# Shaping a nanobody interface against a PadR family regulator

The target, a PadR family transcriptional regulator from Actinomycetes: MEPLGRIGGATVDVLEVLLGSDQPRWGLEIIKLTGRPSGSVYPLLDRLERAGWVTSSWDDDSERRGPRRRMYVLTPDGAREAVKVCAKAAGRAGRRTRSTPATRPEVAR

The starting binder, a nanobody (VHH): QLQLVESGGGLVQAGGSMRLSCAASRNVEDYVVGWHRQAPGKQRELVAKIILYMPFYADSVKGRFTISRDNTKNTVYLQMNSLKVEDTAVYYCAAGEDMVFLDYWGQGTQVTVSS

The two are predicted to dock like this:
Amino acid sequence: MEPLGRIGGATVDVLEVLLGSDQPRWGLEIIKLTGRPSGSVYPLLDRLERAGWVTSSWDDDSERRGPRRRMYVLTPDGAREAVKVCAKAAGRAGRRTRSTPATRPEVAR
Amino acid sequence: QLQLVESGGGLVQAGGSMRLSCAASRNVEDYVVGWHRQAPGKQRELVAKIILYMPFYADSVKGRFTISRDNTKNTVYLQMNSLKVEDTAVYYCAAGEDMVFLDYWGQGTQVTVSS
């Protein structure tokens, strides 16, 4: 799994949705839950998948009408790193002050 | 096979506090571990889960409940404060090794909040 480089707010929002989910999520659900534009979320999901943080699969439930849904889930390694990223972002929001590197987990770049 | 055993449930007055414990039969540091609850006539719902050290909570319990874990004891705790009658339910510990899905379930512990 490759590091992502700079981690923006949209990345944190998507990762939090995936971490908080107990099932794979359709891309449109991720857009709705993050409140981020599709033009930001879909390229981010593609980048996350290319870097090995998520995998996607097509929903095989043929009972559903319309186009097949592309479902996303964190890989085990992706979930581990996503926790570090999201915990660092939560620490900044909670402290309100200067960023602090003093976290128990290591944050992926 | 992972075994999960809940304890700490019982009767408590509204406004009170209670701590639930979930003892795992082996190390669950790399698992997602959490609590679900089921009130009579209702579907089971997620209360809280912890992935490594990051907690997630249902909106109905945010600010009142705290999940934590002690990996040296293979135990996960749910501290429940400011309890309400609607928190009355059977509370189940659950765990999953892929950090996303919960495959292992305890037998549950009853929490009853009286007014």

The site combines two helical stretches of the target, one carrying Leu19 and Gly20 and the other running from Pro76 to Ala87, with a loop from Ser21 to Pro24 and the strand residues Val73 and Leu74. The starting binder engages it mainly through CDR2, its second binding loop, where Lys49 makes hydrogen bonds and Ile51, Leu52, Met54 and Phe56 supply nonpolar contact.

All structures and outcomes here come from computed predictions of the interface, not from measurement. Residues are numbered sequentially along each chain, without an antibody numbering scheme. Each mutant is made from the incumbent, the best design so far, and compared with it.

## CDR2 and CDR1 against the target's helices

Would mutating binder phenylalanine 56 to leucine be likely to compromise the hold on the target?

Result: Unlikely; the predicted hold stays about the same, and the incumbent is kept. Phe56 rests against target Leu19 and Gly20, whereas leucine reaches only Leu19. The binder also shifts, bringing its Pro55 against target Ala108, which may offset the smaller side chain.

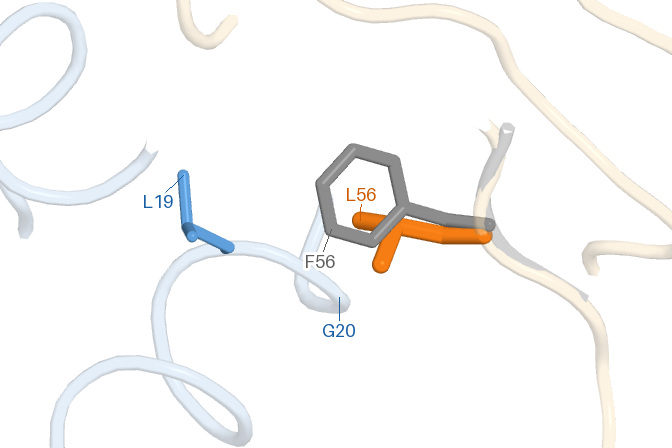
Phenylalanine 56 to leucine by target Leu19 and Gly20, with the old binder laid onto the new pose, the old side chain gray, the new one orange and target residues blue. In every panel, a dashed line is a polar contact in that particular model; the text counts only contacts that most of the models share.

Should I expect changing binder lysine 49 to serine to leave binding intact, or alter it?

Result: Expect a change for the worse. Lys49 hydrogen-bonds to the backbone of target Leu19 and Ser21 and lies against Gly20. With serine, the binder cannot be placed reliably, perhaps because so short a side chain cannot reach that backbone.

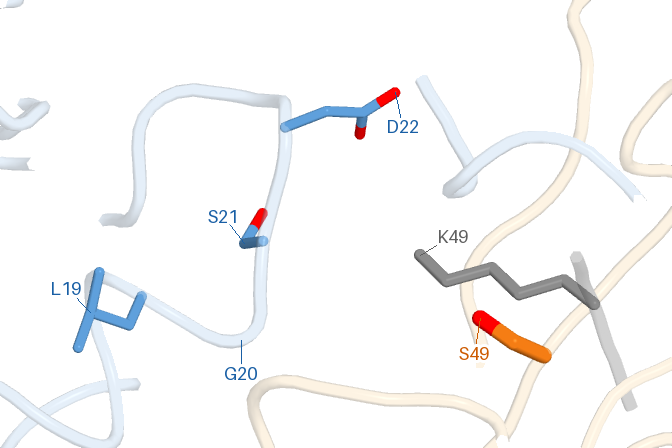
Lysine 49 to serine beside target Leu19, Gly20, Ser21 and Asp22.

Could you check whether mutating binder aspartate 30 to tyrosine gives the target a stronger partner?

Result: No, a weaker one is predicted. Asp30, in CDR1, only grazes target Arg80, yet the mutant has no dependable binding position. Losing a negative charge near the arginine could matter, as could adding a bulky ring.

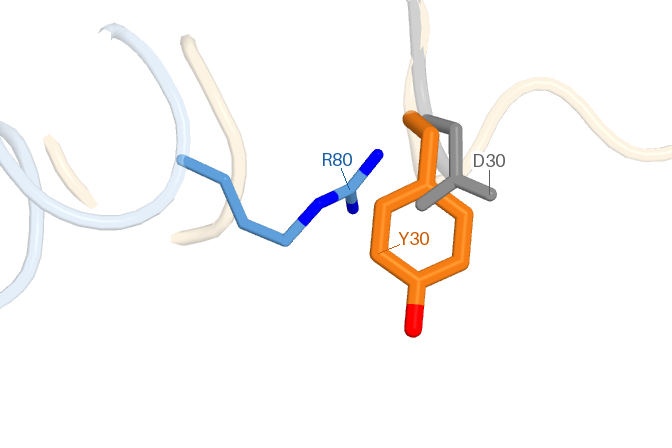
Aspartate 30 to tyrosine near target Arg80, overlaid on the earlier pose.

Is changing binder phenylalanine 56 to asparagine expected to enhance or reduce affinity?

Result: It is expected to reduce it. The ring covers target Leu19 and Gly20, while the asparagine mutant yields no convincing complex. Since leucine is tolerated, the trouble probably lies in losing nonpolar surface more than aromatic character.

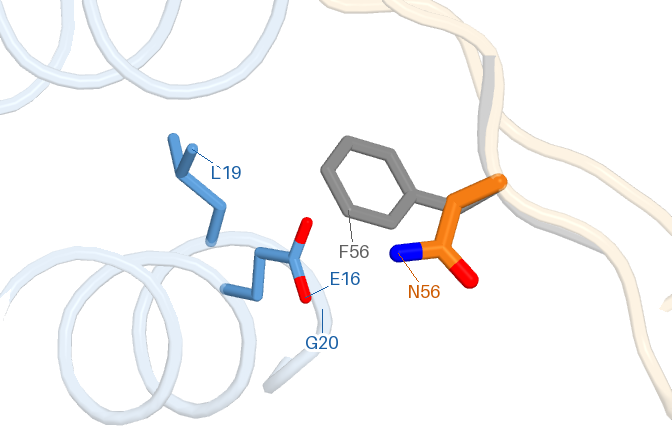
Phenylalanine 56 to asparagine near target Glu16, Leu19 and Gly20, overlaid on the earlier pose.

If binder lysine 49 to aspartate were the only difference from the incumbent, would binding remain the same?

Result: No, predicted binding would decrease, and the binder's placement becomes uncertain. Lysine donates hydrogen bonds to the target backbone at Leu19 and Ser21. A short, negative aspartate cannot do so and may repel the carbonyl oxygens there.

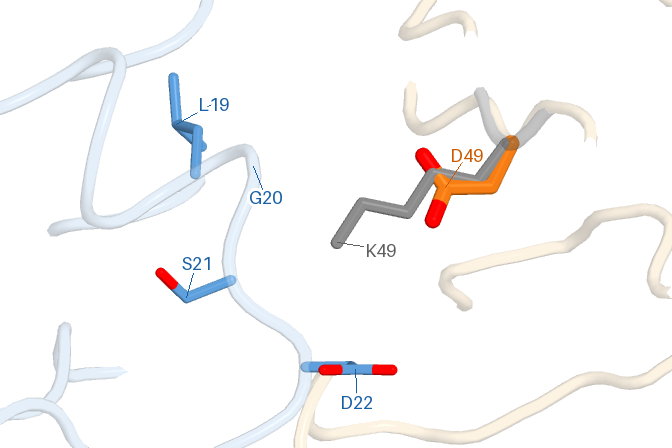
Lysine 49 to aspartate beside target Leu19 through Asp22, overlaid on the earlier pose.

Would mutating binder phenylalanine 56 to glutamine be likely to compromise the hold?

Result: Yes, the modelled hold loosens, and no reliable arrangement emerges. Glutamine is longer than asparagine, but its polar amide seems likewise a poor substitute for the ring against target Leu19 and Gly20.

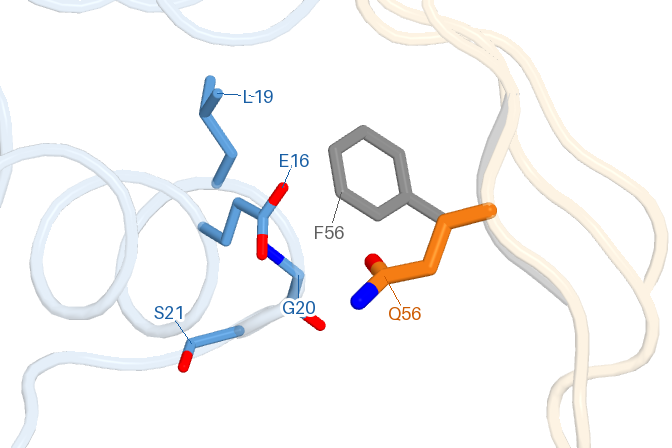
Phenylalanine 56 to glutamine near target Glu16, Leu19, Gly20 and Ser21, overlaid on the earlier pose.

Should I expect changing binder methionine 54 to valine to leave binding intact, or alter it?

Result: Expect it to alter binding for the worse. Met54 lies along a target helix, touching Val83, Cys86 and Ala87, whereas the mutant's docking is unresolved. Valine is also nonpolar, so methionine's reach and flexibility may be what count.

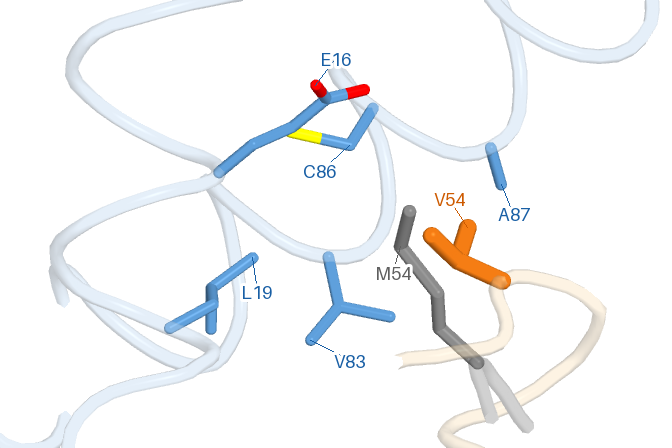
Methionine 54 to valine with target Glu16, Leu19, Val83, Cys86 and Ala87.

Does mutating binder lysine 49 to valine give the target a stronger partner than the incumbent?

Result: No, the computed partner is weaker and has no trustworthy position on the target. Valine's hydrocarbon side chain cannot replace the hydrogen bonds to target Leu19 and Ser21, which plausibly explains the decline.

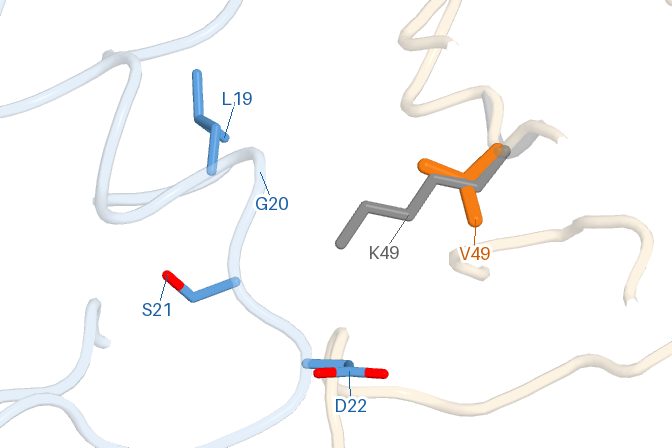
Lysine 49 to valine beside target Leu19 through Asp22, overlaid on the earlier pose.

## CDR3 and the lysine of CDR2

Is changing binder methionine 99 to glutamate expected to enhance or reduce affinity?

Result: A reduction is expected. Met99, in CDR3, brushes target Ala79 and Arg80, and the mutant cannot be docked with confidence. Although glutamate can pair with arginine, the cost of partly burying its charge may outweigh any attraction here.

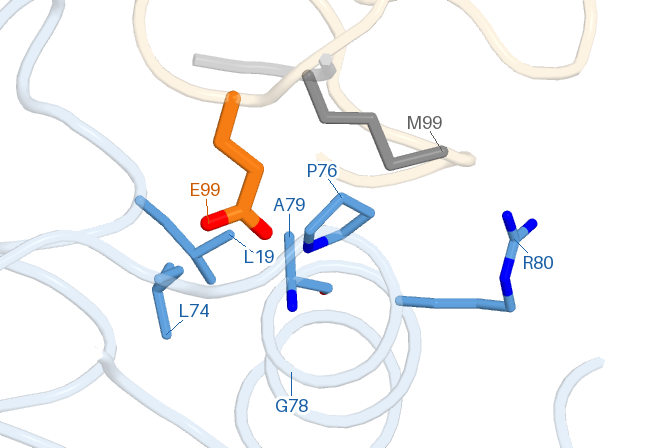
Methionine 99 to glutamate near target Leu19, Leu74, Ala79 and Arg80, overlaid on the earlier pose.

If binder lysine 49 to tyrosine were the only difference, would binding remain the same?

Result: No, it is predicted to decrease, leaving the complex poorly defined. Tyrosine has length and a hydroxyl, but like serine, aspartate and valine it lacks the flexible, positively charged tip that appears to suit the target backbone at Leu19 and Ser21.

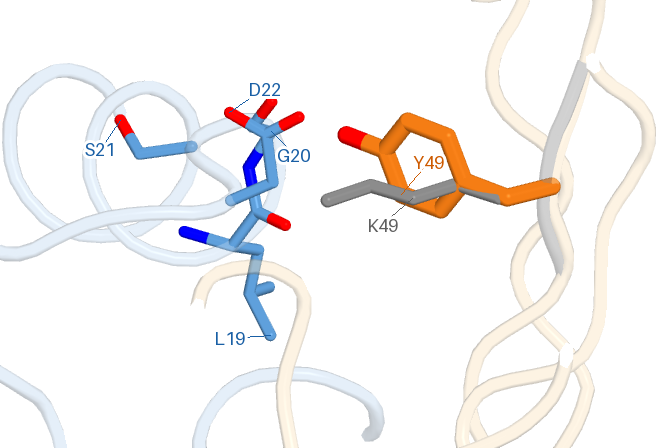
Lysine 49 to tyrosine beside target Leu19 through Asp22, overlaid on the earlier pose.

Would mutating binder aspartate 98 to threonine be likely to compromise the hold?

Result: Unlikely; the predicted hold tightens, and this mutant becomes the incumbent. Asp98 has no consistent target contact, while Thr98 lightly touches target Pro76. The binder resettles, with its framework Leu46 meeting target Asp22 and its Met99 meeting target Leu19 and Leu74. Removing the charge may let CDR3 sit closer to this largely nonpolar patch.

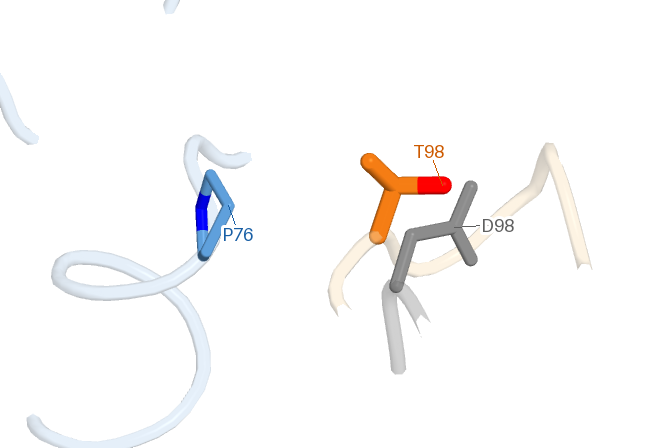
Aspartate 98 to threonine beside target Pro76.

Should I expect changing binder methionine 99 to threonine to leave binding intact, or alter it?

Result: Expect a large change for the better; the new incumbent carries both threonines. Met99 presses against target Leu19, Leu74 and Ala79, whereas Thr99 only skims target Leu18, Ser21, Asp22, Leu74 and Ala79. Such light contacts do not by themselves explain the gain. A compact, uncharged residue may fit where methionine is crowded, which would also agree with the longer, charged glutamate faring worse in the starting design.

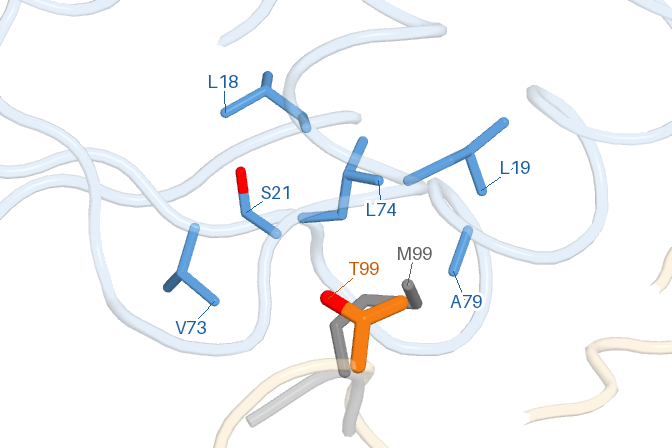
Methionine 99 to threonine among target Leu18, Leu19, Ser21, Val73, Leu74 and Ala79.

## Aromatic and aliphatic side chains of CDR2 and CDR3

Could you check whether mutating binder tyrosine 53 to isoleucine gives the target a stronger partner?

Result: No, the prediction is a weaker one. In the incumbent, Tyr53 spans target Val83 and Ala87, but isoleucine scarcely reaches Val83. The binder moves, and its Leu52 trades target Lys84 for Arg80. The broad ring probably bridges neighbouring helical turns better than a shorter, branched side chain.

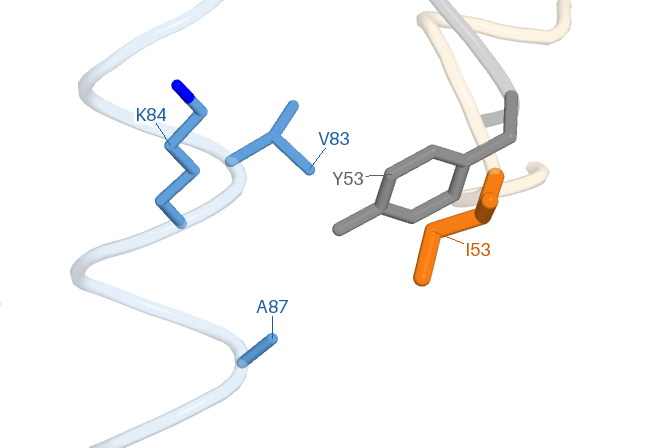
Tyrosine 53 to isoleucine by target Val83, Lys84 and Ala87.

Is changing binder valine 100 to leucine expected to enhance or reduce affinity?

Result: It is expected to reduce it sharply. Val100 nestles among target Asp22, Gln23, Pro24 and Val73, and leucine keeps all but Pro24. As the pose shifts, binder Asp30 loses a backbone hydrogen bond with target Arg80, and binder Leu52 leaves target Lys84. The extra carbon seems to overfill a snug niche, disturbing contacts elsewhere.

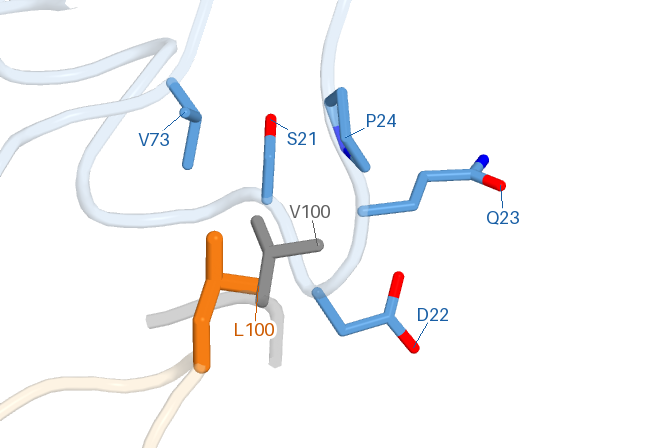
Valine 100 to leucine by target Ser21 through Pro24 and Val73.

If binder phenylalanine 56 to tryptophan were the only difference from the incumbent, would binding remain the same?

Result: No, computed binding would fall steeply. Tryptophan still touches target Gly20 and adds a hydrogen bond to its backbone, but gives up Leu19, while binder Met54 loses target Ala87. The larger ring apparently costs more in nonpolar fit than the new bond returns.

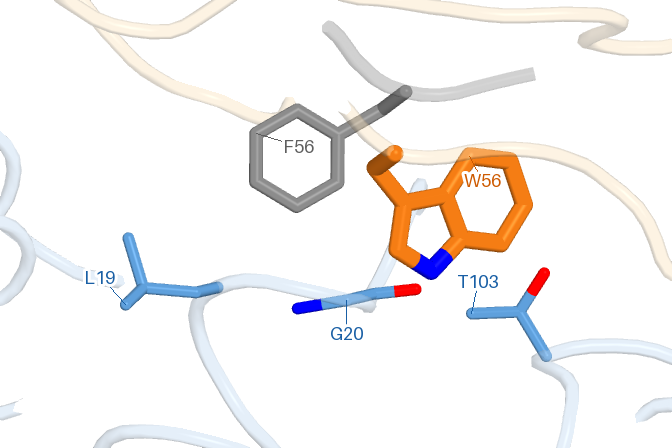
Phenylalanine 56 to tryptophan near target Leu19, Gly20 and Thr103.

Would mutating binder leucine 102 to tryptophan be likely to compromise the hold?

Result: Unlikely; the modelled hold tightens, and Trp102 joins the two threonines in the incumbent. Neither leucine nor tryptophan makes a lasting contact with the target, so contacts do not explain the improvement. An effect on the shape of CDR3 is one possibility.

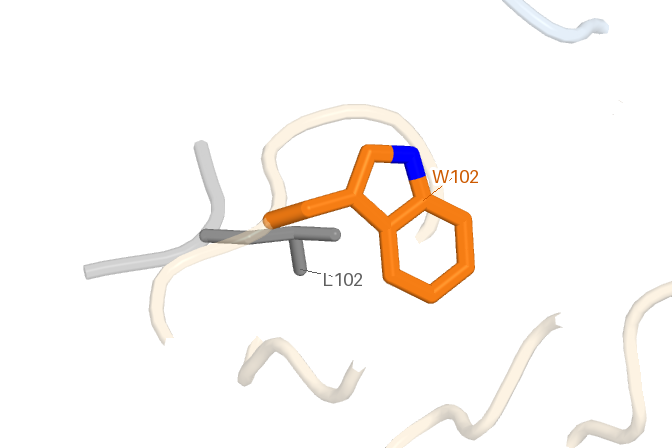
Leucine 102 to tryptophan, with no target residue near enough to draw.

Should I expect changing binder phenylalanine 56 to tyrosine to leave binding intact, or alter it?

Result: Expect it to remain essentially intact, so the incumbent keeps Phe56. Both rings lie against target Leu19 and Gly20, and the added hydroxyl seems to make little difference.

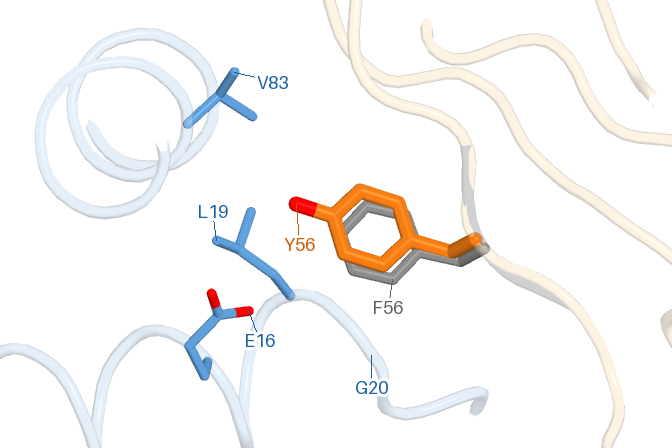
Phenylalanine 56 to tyrosine near target Glu16, Leu19, Gly20 and Val83.

## The whole interface

The best design overall carries aspartate 98 to threonine, methionine 99 to threonine and leucine 102 to tryptophan, all in CDR3. It is predicted to bind far better than the start, and its interface is modelled with confidence.

Its sequence: QLQLVESGGGLVQAGGSMRLSCAASRNVEDYVVGWHRQAPGKQRELVAKIILYMPFYADSVKGRFTISRDNTKNTVYLQMNSLKVEDTAVYYCAAGETTVFWDYWGQGTQVTVSS

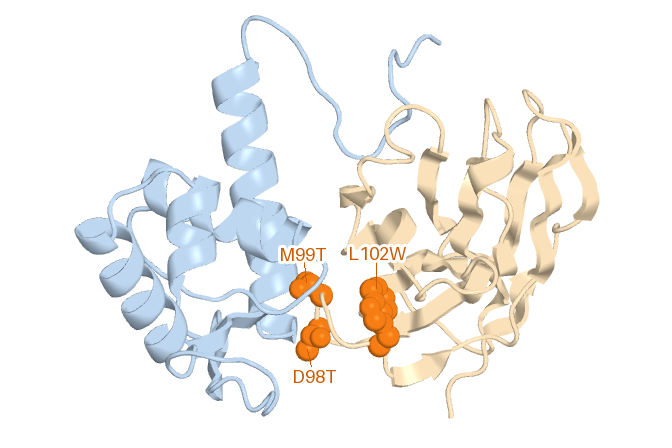
The final complex, with the target pale blue, the binder pale orange and side chains that differ from the start as orange spheres.

In the binder's CDR2, the predictions favor Lys49 as a long, positive hydrogen-bond donor to the backbone of target Leu19 and Ser21. They favor a broad ring at binder position 53 and a long, flexible nonpolar chain at 54, both over target Val83 and Ala87. Binder Ile51 and Leu52 cover the same helix but are not varied. Binder position 56 needs moderate hydrophobic bulk against target Leu19, which phenylalanine, leucine or tyrosine can supply.

In CDR3, the predictions favor small, uncharged threonines at 98 and 99, valine at 100 between the target's loop and strand, and tryptophan at 102 for reasons that remain unclear. Binder Glu97 and Thr98 rest on target Pro76, and binder Phe101 on target Pro24. In CDR1, Asp30 is worth keeping near target Arg80.

The binder changes that the predictions disfavor are replacing Lys49, shortening the side chains at 53 or 54, and introducing tyrosine at 30, a polar amide at 56 or glutamate at 99. They weigh especially heavily against tryptophan at 56 and leucine at 100, where extra bulk appears to spoil an already close fit.